User: The target is a ferroxidase from Paramecium, or possibly one domain of it, and the binder is an antibody Fv.

Target sequence: MLRKFNFCTEFSTTHFLKLSNLQLSQLNDKIENFENVETSLSDDVLNIHLQNGKSFVINRQTPNKQLWYSSPISGPQRFHYLNGQWINSKQVEIENQLLNEINLLLIK

Starting binder: VH: EVQLVQSGAEVKKPGSSVKVSCKASGYTFAKSTMSWVRQAPGQGLEWMGEIIIIIDEIYYAQKFQGRVTITADESTSTAYMELSSLRSEDTAVYYCARHETLHTKTLDYWGQGTLVTVSS VL: NFMLTQPHSVSESPGKTVTISCTRSSGSIRSNFVQWYQQRPGSAPTTVIYRNSNRPSGVPDRFSGSIDSSSNSASLTISGLKTEDEADYYCQSNDLNAATWVFGGGTKLTVL

Computed backbone of the complex, before any changes:
Amino acid sequence: MLRKFNFCTEFSTTHFLKLSNLQLSQLNDKIENFENVETSLSDDVLNIHLQNGKSFVINRQTPNKQLWYSSPISGPQRFHYLNGQWINSKQVEIENQLLNEINLLLIK
Amino acid sequence: EVQLVQSGAEVKKPGSSVKVSCKASGYTFAKSTMSWVRQAPGQGLEWMGEIIIIIDEIYYAQKFQGRVTITADESTSTAYMELSSLRSEDTAVYYCARHETLHTKTLDYWGQGTLVTVSS
Amino acid sequence: NFMLTQPHSVSESPGKTVTISCTRSSGSIRSNFVQWYQQRPGSAPTTVIYRNSNRPSGVPDRFSGSIDSSSNSASLTISGLKTEDEADYYCQSNDLNAATWVFGGGTKLTVL
């Protein structure tokens, strides 16, 4: 059990919706500029389709206050908001995870 | 273009407080995260804390917990850092710096710096 | 918490290539993105590399960043050295659990 000295207010559903919307939007904006990638974004779901037929899905799970991530490499993962970042159980940040895996799949 | 303009240099006595401002322009201030980083003379960079402006969520480095207060005013697009109970070792240049995205720990634009000198 | 260790100084001649290392003391260098900042004397830092290997707009392609898992380190490589590259260089990463940032101690690059 780790103790944090963060004195911020409790993480609300309203805060979750604002932060998760911005995260999905910012990921989409960054990735849609990649060659060989097509993306689609709705309120709750970011779909990422690679030219090689592989795809990723990132969707909001509002009751859990999580982002759920499906990868053709690492399978399903769940990211929770901690200390200003979306991190998985292995303490990897969501953008780090996604960009590294896209690079692995698009290399030649 | 993105600019971060900080308040001017200050000379302070031990035990007092200093409040440094950082006025942002050229981007949507409310949808960003701002960090404060200081640099003592001849020393390296030291992170003090950050504010996620849209939800008013603040994280402080443990070293400064209890002495630093970080705030933001969306109406003026200005971030503030106040450091209290000043000591001579707080003499440093204080920088504001914007995060590249809301959620990443990557700084892309820096203010010009504010020299704070603490002398008796 | 982990530390990032850089050499105190490096030097090299104009036109040559220099590599500045940044070694993480514990945990994997791959767990968190590494950034590199350039600070010329009397100036604020500027970002030359973010997310391990990406260059911001306006940074020349002779600046490159890389990660090496076997040595648990990041590297900044500057090819075709110019006199204006003379600066202090800092690597940076973050500790997700401690909600804190980690900067390397800085490396003074001298271009002879």

Where does the antibody sit?

Advisor: It covers a helical face around L19, L22 and K30, a strand-and-loop segment from Y81 to I87, and another helical patch at E95 and N96. Residues without a prefix belong to the target, while binder residues carry HC for heavy chain or LC for light chain. Numbering is sequential along each chain, not an antibody scheme. All structures and effects here are computed, not measured, with each effect resting on how a structure prediction rates the interface.

Each round is compared with the reference, the best design so far, which is initially the starting binder.

User: What happens with HC I55->Q and HC E57->F together?

Advisor: The pair is predicted to be strongly deleterious. In CDR-H2, HC I55 rests against H15 and L19, and HC E57 against C8. The variant cannot be placed reliably, so its contacts are unknown and neither substitution can be singled out.

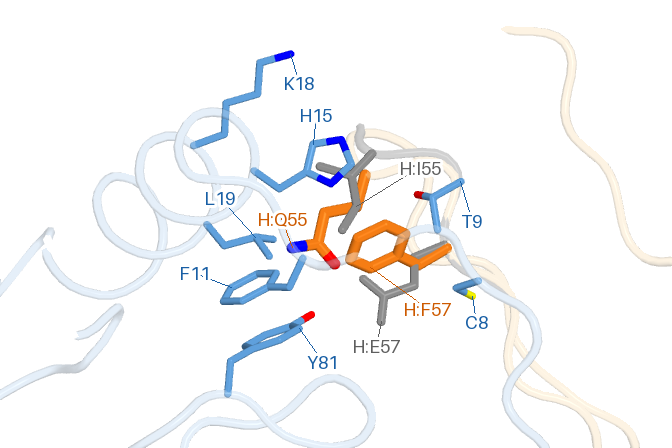
HC I55->Q and HC E57->F, overlaid on the reference pose near H15, L19 and C8, with old side chains gray, new ones orange and target residues blue. In every panel, a dashed line is a polar contact in that particular model; the text counts only contacts that most of the models share.

User: And HC Y59->L?

Advisor: It is predicted to be neutral, so the reference stays. The CDR-H2 tyrosine contacts N6, N83 and G84 and hydrogen bonds to the G84 backbone. Leucine contacts F7 and N83, while LC N94 loses its bond to Q85 and LC L96 leaves I87. The tyrosine's hydrogen bond therefore seems dispensable.

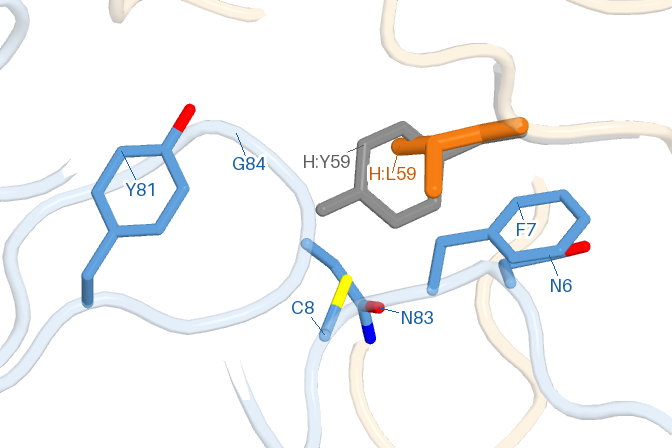
HC Y59->L beside N6, F7, N83 and G84.

User: What about LC L96->K?

Advisor: This is expected to hurt badly. The CDR-L3 leucine lies against Q85, I87 and Q91, with its backbone bonded to N83. No dependable placement emerges with lysine. A charged group may be a poor substitute for a branched hydrocarbon beside I87.

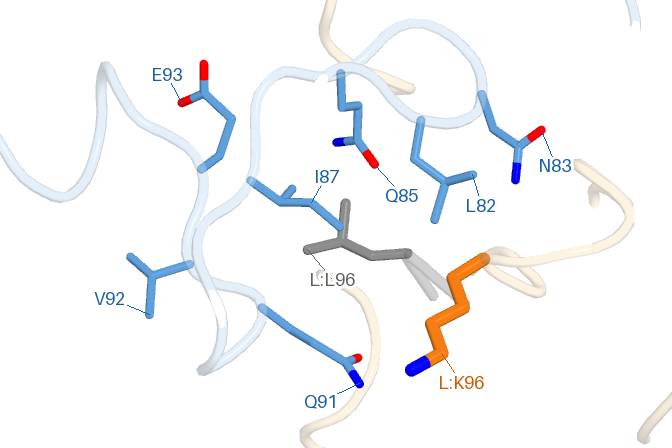
LC L96->K near N83, Q85, I87 and Q91.

User: How does HC I55->V fare?

Advisor: It is predicted to be strongly beneficial and becomes the reference. Valine keeps the contacts with H15 and L19 and adds K18. Nearby, HC E57 gains a hydrogen bond to H15 and contact with Y81. HC T104 also reaches E95, although LC N94 loses its bond to Q85. Valine is still branched and nonpolar but one carbon smaller, which may let CDR-H2 settle more comfortably against the helix.

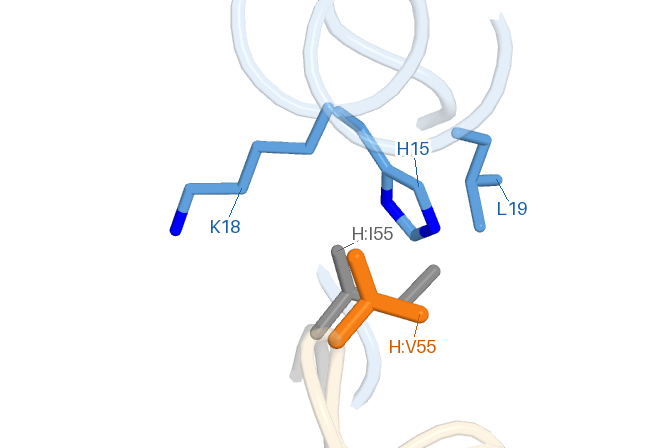
HC I55->V with H15, K18 and L19.

User: What do LC F33->N and LC N94->Y do?

Advisor: Together they are expected to help, and both carry forward. In CDR-L1, LC F33 lies against E95 and N96, whereas its replacement hydrogen bonds to N96. In CDR-L3, LC N94 has no stable partner in the reference, and tyrosine only grazes N83 and Q85.

Elsewhere, LC R51 moves from K30 toward E95 and N96, and the HC K31 backbone bonds to Q26, while HC E57 leaves C8 and HC T104 eases off E95. A small amide plausibly suits this polar patch, but the credit belongs to the pair.

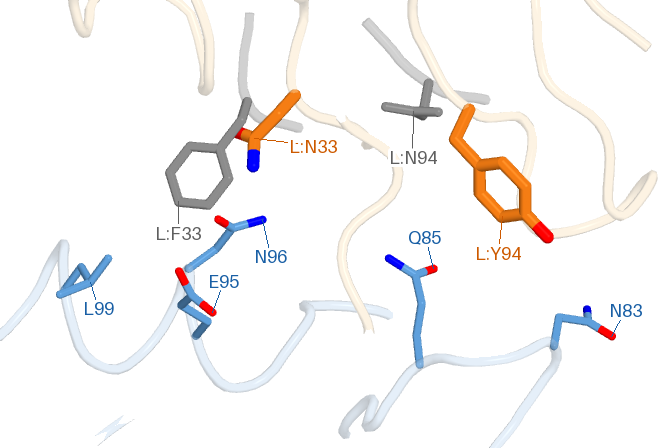
LC F33->N and LC N94->Y with E95, N96, N83 and Q85.

User: And HC H103->R with LC R51->K?

Advisor: The prediction is strongly deleterious. HC H103, in CDR-H3, sits among Q23, Y81 and W86, hydrogen bonding to W86 and the G84 backbone. LC R51, in CDR-L2, forms a salt bridge with E95 and a hydrogen bond with N96. The variant's position is too uncertain to read contacts from. Arginine may fit the aromatic pocket poorly, or lysine may fail to reproduce the light chain's bonds.

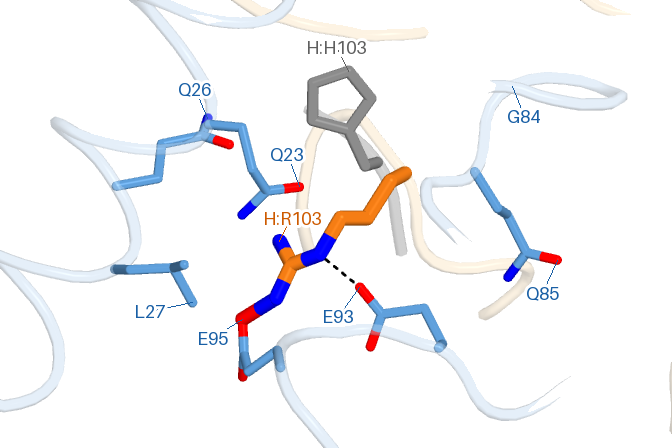
HC H103->R near Q23, Q26, G84 and Q85.

User: What about LC R51->D alone?

Advisor: That is expected to hurt. Aspartate keeps a hydrogen bond to N96, but it puts negative charge beside E95 where arginine makes a salt bridge. LC N33 also loses its bond to N96. Although arginine sits near the positive K30, complementing E95 appears to matter more.

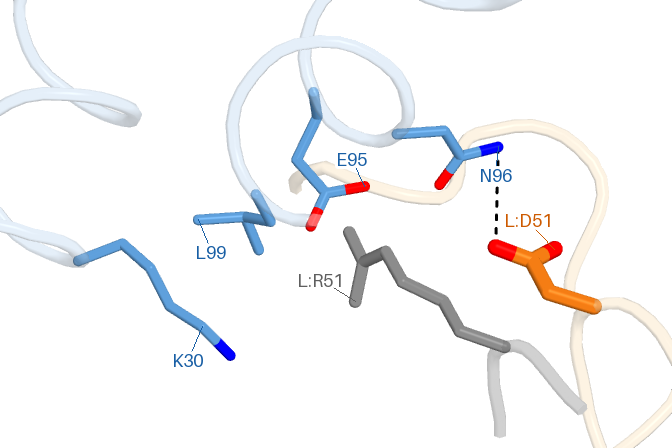
LC R51->D among K30, E95 and N96.

User: How about HC I54->D plus LC S31->Y?

Advisor: This round is predicted to be strongly deleterious. The CDR-H2 position touches L22 before and after, and the CDR-L1 position only skims Q91 either way. The losses lie elsewhere: HC V55 against H15, the HC H103 bond to W86, and LC R51 packing against E95. A carboxylate beside nonpolar L22 could be costly, though the tyrosine may contribute too.

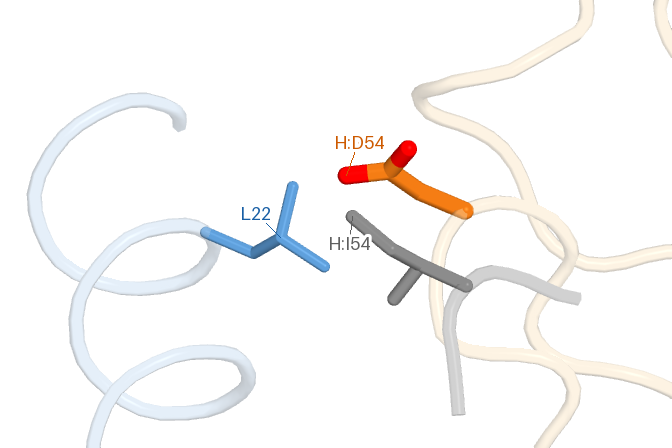
HC I54->D next to L22.

User: What follows from HC I52->Y?

Advisor: It is expected to hurt a great deal. This CDR-H2 isoleucine lightly brushes L19, Y81 and G84. Tyrosine presses on G84, and the HC K31 backbone loses its bond to Q26. The ring may be too bulky here, although these small contact changes hardly explain so large an effect.

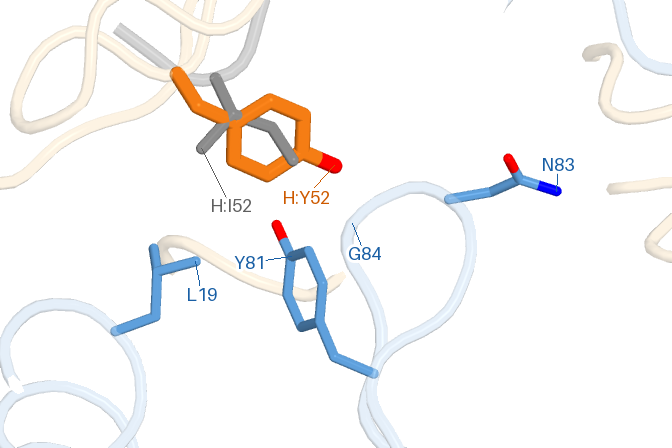
HC I52->Y with L19, Y81 and G84.

User: And HC K105->R?

Advisor: The substitution is predicted to be strongly deleterious. At this CDR-H3 position, both residues bond to the N83 backbone and lie against Q85, but with arginine HC H103 loses contact with Q23. The contacts leave the size of the effect unexplained. The broader guanidinium group might disturb the loop despite preserving the charge.

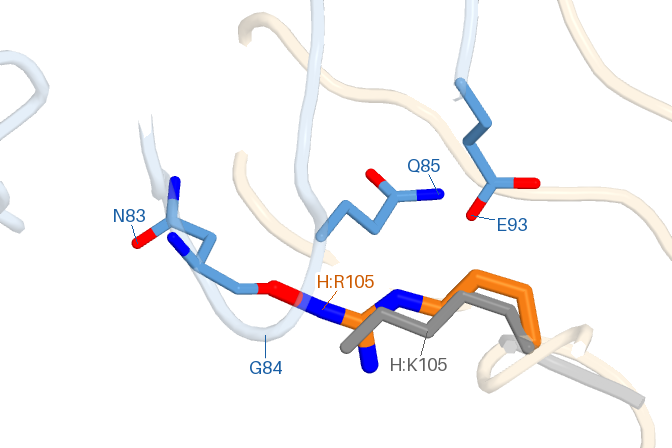
HC K105->R beside N83 and Q85.

User: What does HC T104->R do?

Advisor: It is expected to hurt severely. Threonine, in CDR-H3, scarcely reaches E95, while arginine makes salt bridges with E93 and E95 and a hydrogen bond with N96. However, the backbones of HC K31 and HC L102 both lose bonds to Q26. Reaching the acidic patch may pull the binder off the helix, so attractive local contacts need not improve the whole interface.

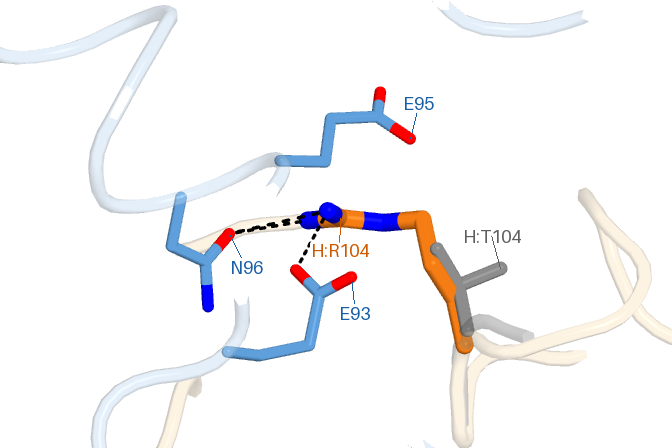
HC T104->R with E93, E95 and N96.

User: How do HC Y59->R and HC E100->L fare?

Advisor: They are predicted to be deleterious. Arginine contacts N83 and bonds to its backbone, in place of tyrosine's wider reach across N6, N83 and G84. In CDR-H3, leucine removes the HC E100 salt bridge with K30, along with a like-charge approach to E95, and finds no lasting partner. HC L102 also loses L22 and Q26. The missing salt bridge is a plausible cause, but it is not tested alone.

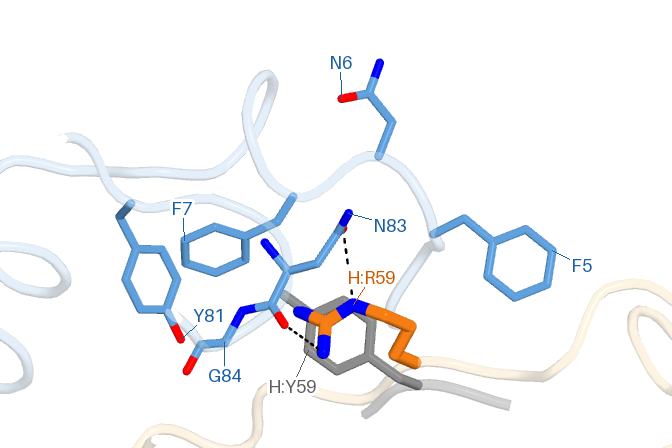
HC Y59->R near N6, N83 and G84.

User: And HC Y59->V with LC R51->S?

Advisor: This combination is expected to hurt. Neither smaller residue holds a target contact, so the tyrosine's grip around G84 and the arginine's bonds to E95 and N96 disappear. The binder shifts, bringing HC L102 against Q26, L27 and K30 while HC E57 leaves Y81. This fits a useful role for LC R51 without isolating it.

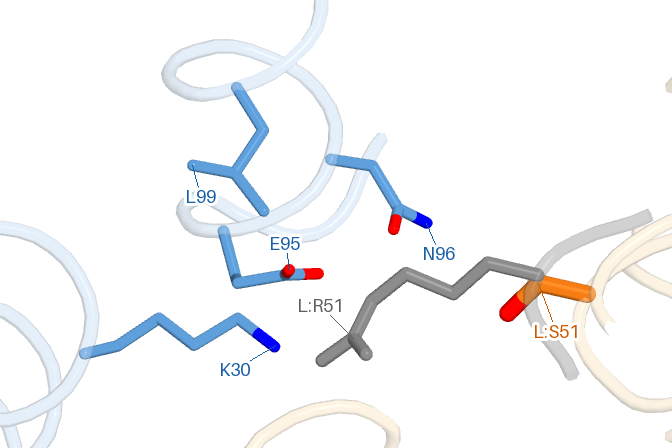
LC R51->S near K30, E95 and N96.

User: What about HC K31->Q?

Advisor: The predicted effect is neutral, and the reference keeps lysine. Either CDR-H1 side chain rests on L22, suggesting that the charge is unimportant. The backbone bond to Q26 goes, as do LC R51's packing against E95 and its bond to N96, without evident cost.

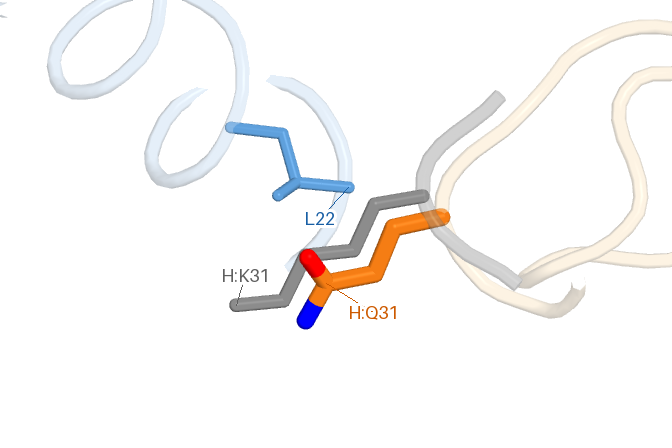
HC K31->Q beside L22.

User: What happens with HC H103->F?

Advisor: It is predicted to be beneficial, giving a new reference. Phenylalanine gives up histidine's hydrogen bonds to G84 and W86, but still packs against Q23, Y81 and W86 and adds L19 and L22. HC L102 gains packing with Q26 and LC Y94 with Q85, while HC K31 and HC I54 leave L22. A pocket lined with leucines and aromatic rings seems to reward a nonpolar ring more than those hydrogen bonds.

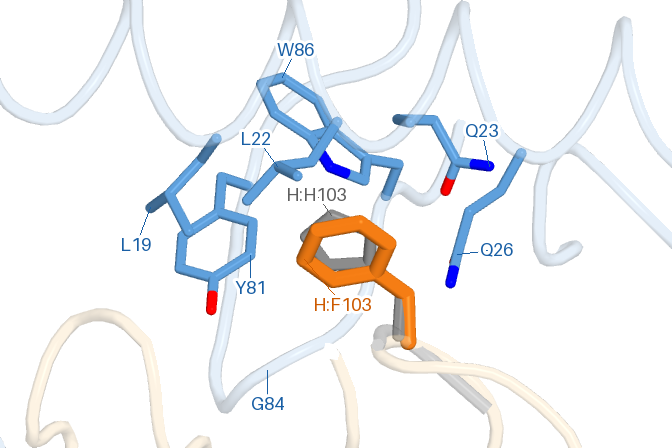
HC H103->F among L19, L22, Q23, Y81 and W86.

User: And LC N33->E?

Advisor: It is expected to make little difference, so asparagine stays. Glutamate touches N96 instead of hydrogen bonding to it, and LC L96 loses contact with L82. That particular hydrogen bond appears not to be essential.

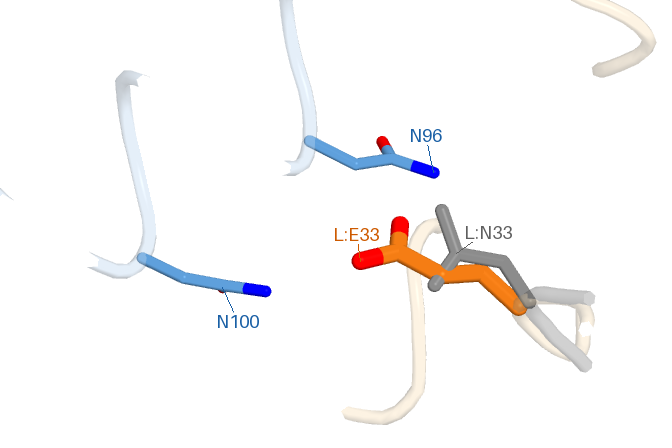
LC N33->E near N96 and N100.

User: How about HC E57->I with HC I58->L?

Advisor: The pair is predicted to be neutral and is not kept. Isoleucine exchanges glutamate's bond and packing with Y81 for contact with H15. Its CDR-H2 neighbor goes from grazing K4 to making a backbone bond with N6. HC K31 and HC I54 regain L22, but HC Y59 loses packing with G84 and HC L102 loses Q26. The gains and losses may simply balance.

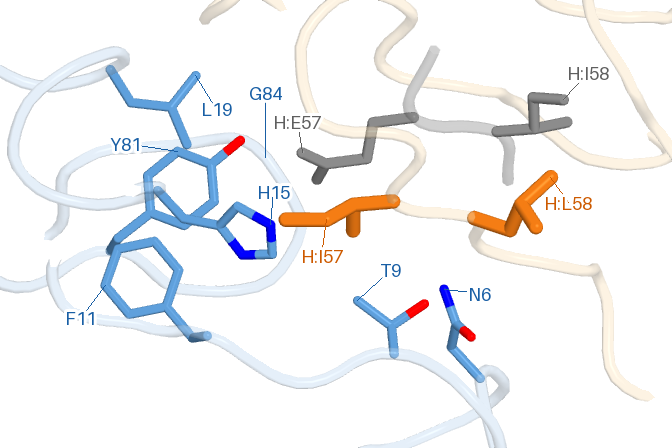
HC E57->I and HC I58->L with N6, H15 and Y81.

User: And HC E57->Y?

Advisor: The prediction is neutral, leaving the reference unchanged. Tyrosine spreads across F11, H15 and Y81, hydrogen bonding to H15 instead of Y81. HC K31 and HC I54 return to L22, while HC V55 loses K18 and HC Y59 loses G84. The larger side chain seems to gain contacts at its neighbors' expense.

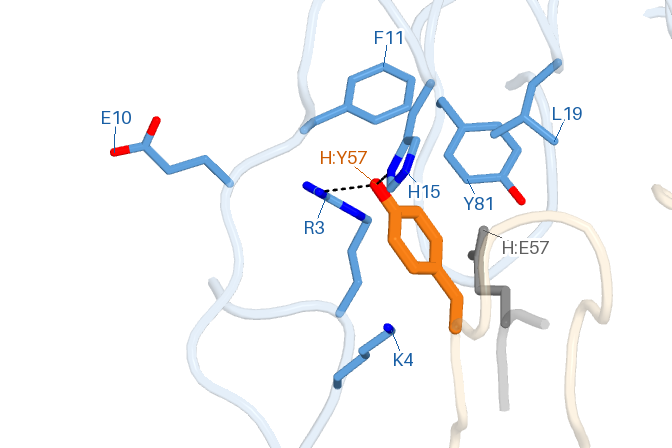
HC E57->Y with F11, H15 and Y81.

User: Which design ranks highest overall?

Advisor: The one carrying HC I55->V, HC H103->F, LC F33->N and LC N94->Y. Together these are predicted to be strongly beneficial relative to the start, and the interface is modelled with confidence, though real binding is unknown.

Its sequence: VH: EVQLVQSGAEVKKPGSSVKVSCKASGYTFAKSTMSWVRQAPGQGLEWMGEIIIIVDEIYYAQKFQGRVTITADESTSTAYMELSSLRSEDTAVYYCARHETLFTKTLDYWGQGTLVTVSS VL: NFMLTQPHSVSESPGKTVTISCTRSSGSIRSNNVQWYQQRPGSAPTTVIYRNSNRPSGVPDRFSGSIDSSSNSASLTISGLKTEDEADYYCQSYDLNAATWVFGGGTKLTVL

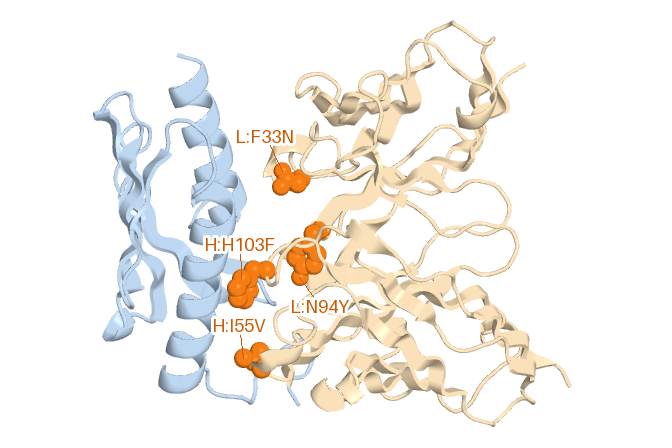
The whole complex, with the target pale blue, the binder pale orange and the side chains that differ from the start as orange spheres.

User: What does this target want from a binder?

Advisor: The predictions favor a nonpolar center with polar and charged partners around it. HC F103 supplies an aromatic ring between L19, L22, Y81 and W86, with HC L102 alongside on L22 and Q26. A small branched side chain, HC V55, suits K18 and L19, and LC L96 covers L82, I87 and Q91.

Around that center, they favor LC R51 facing acidic E93 and E95, lysine at HC K105 beside N83 and Q85, and probably an acid at HC E100 opposite K30. LC N33 and LC Y94 are favored as a pair, next to N96 and Q85. HC K31, HC E57, HC Y59 and LC N33 each tolerate at least one alternative.

The predictions disfavor an acid at LC R51, lysine at LC L96, tyrosine at HC I52, and arginine at HC T104 or HC K105. Charged replacements at HC I54 and HC F103 are also suspect, though only from paired substitutions. Extra contacts, even salt bridges, are not enough alone: the favored designs fit the L19 helix, the Y81 segment and the E95 patch all at once.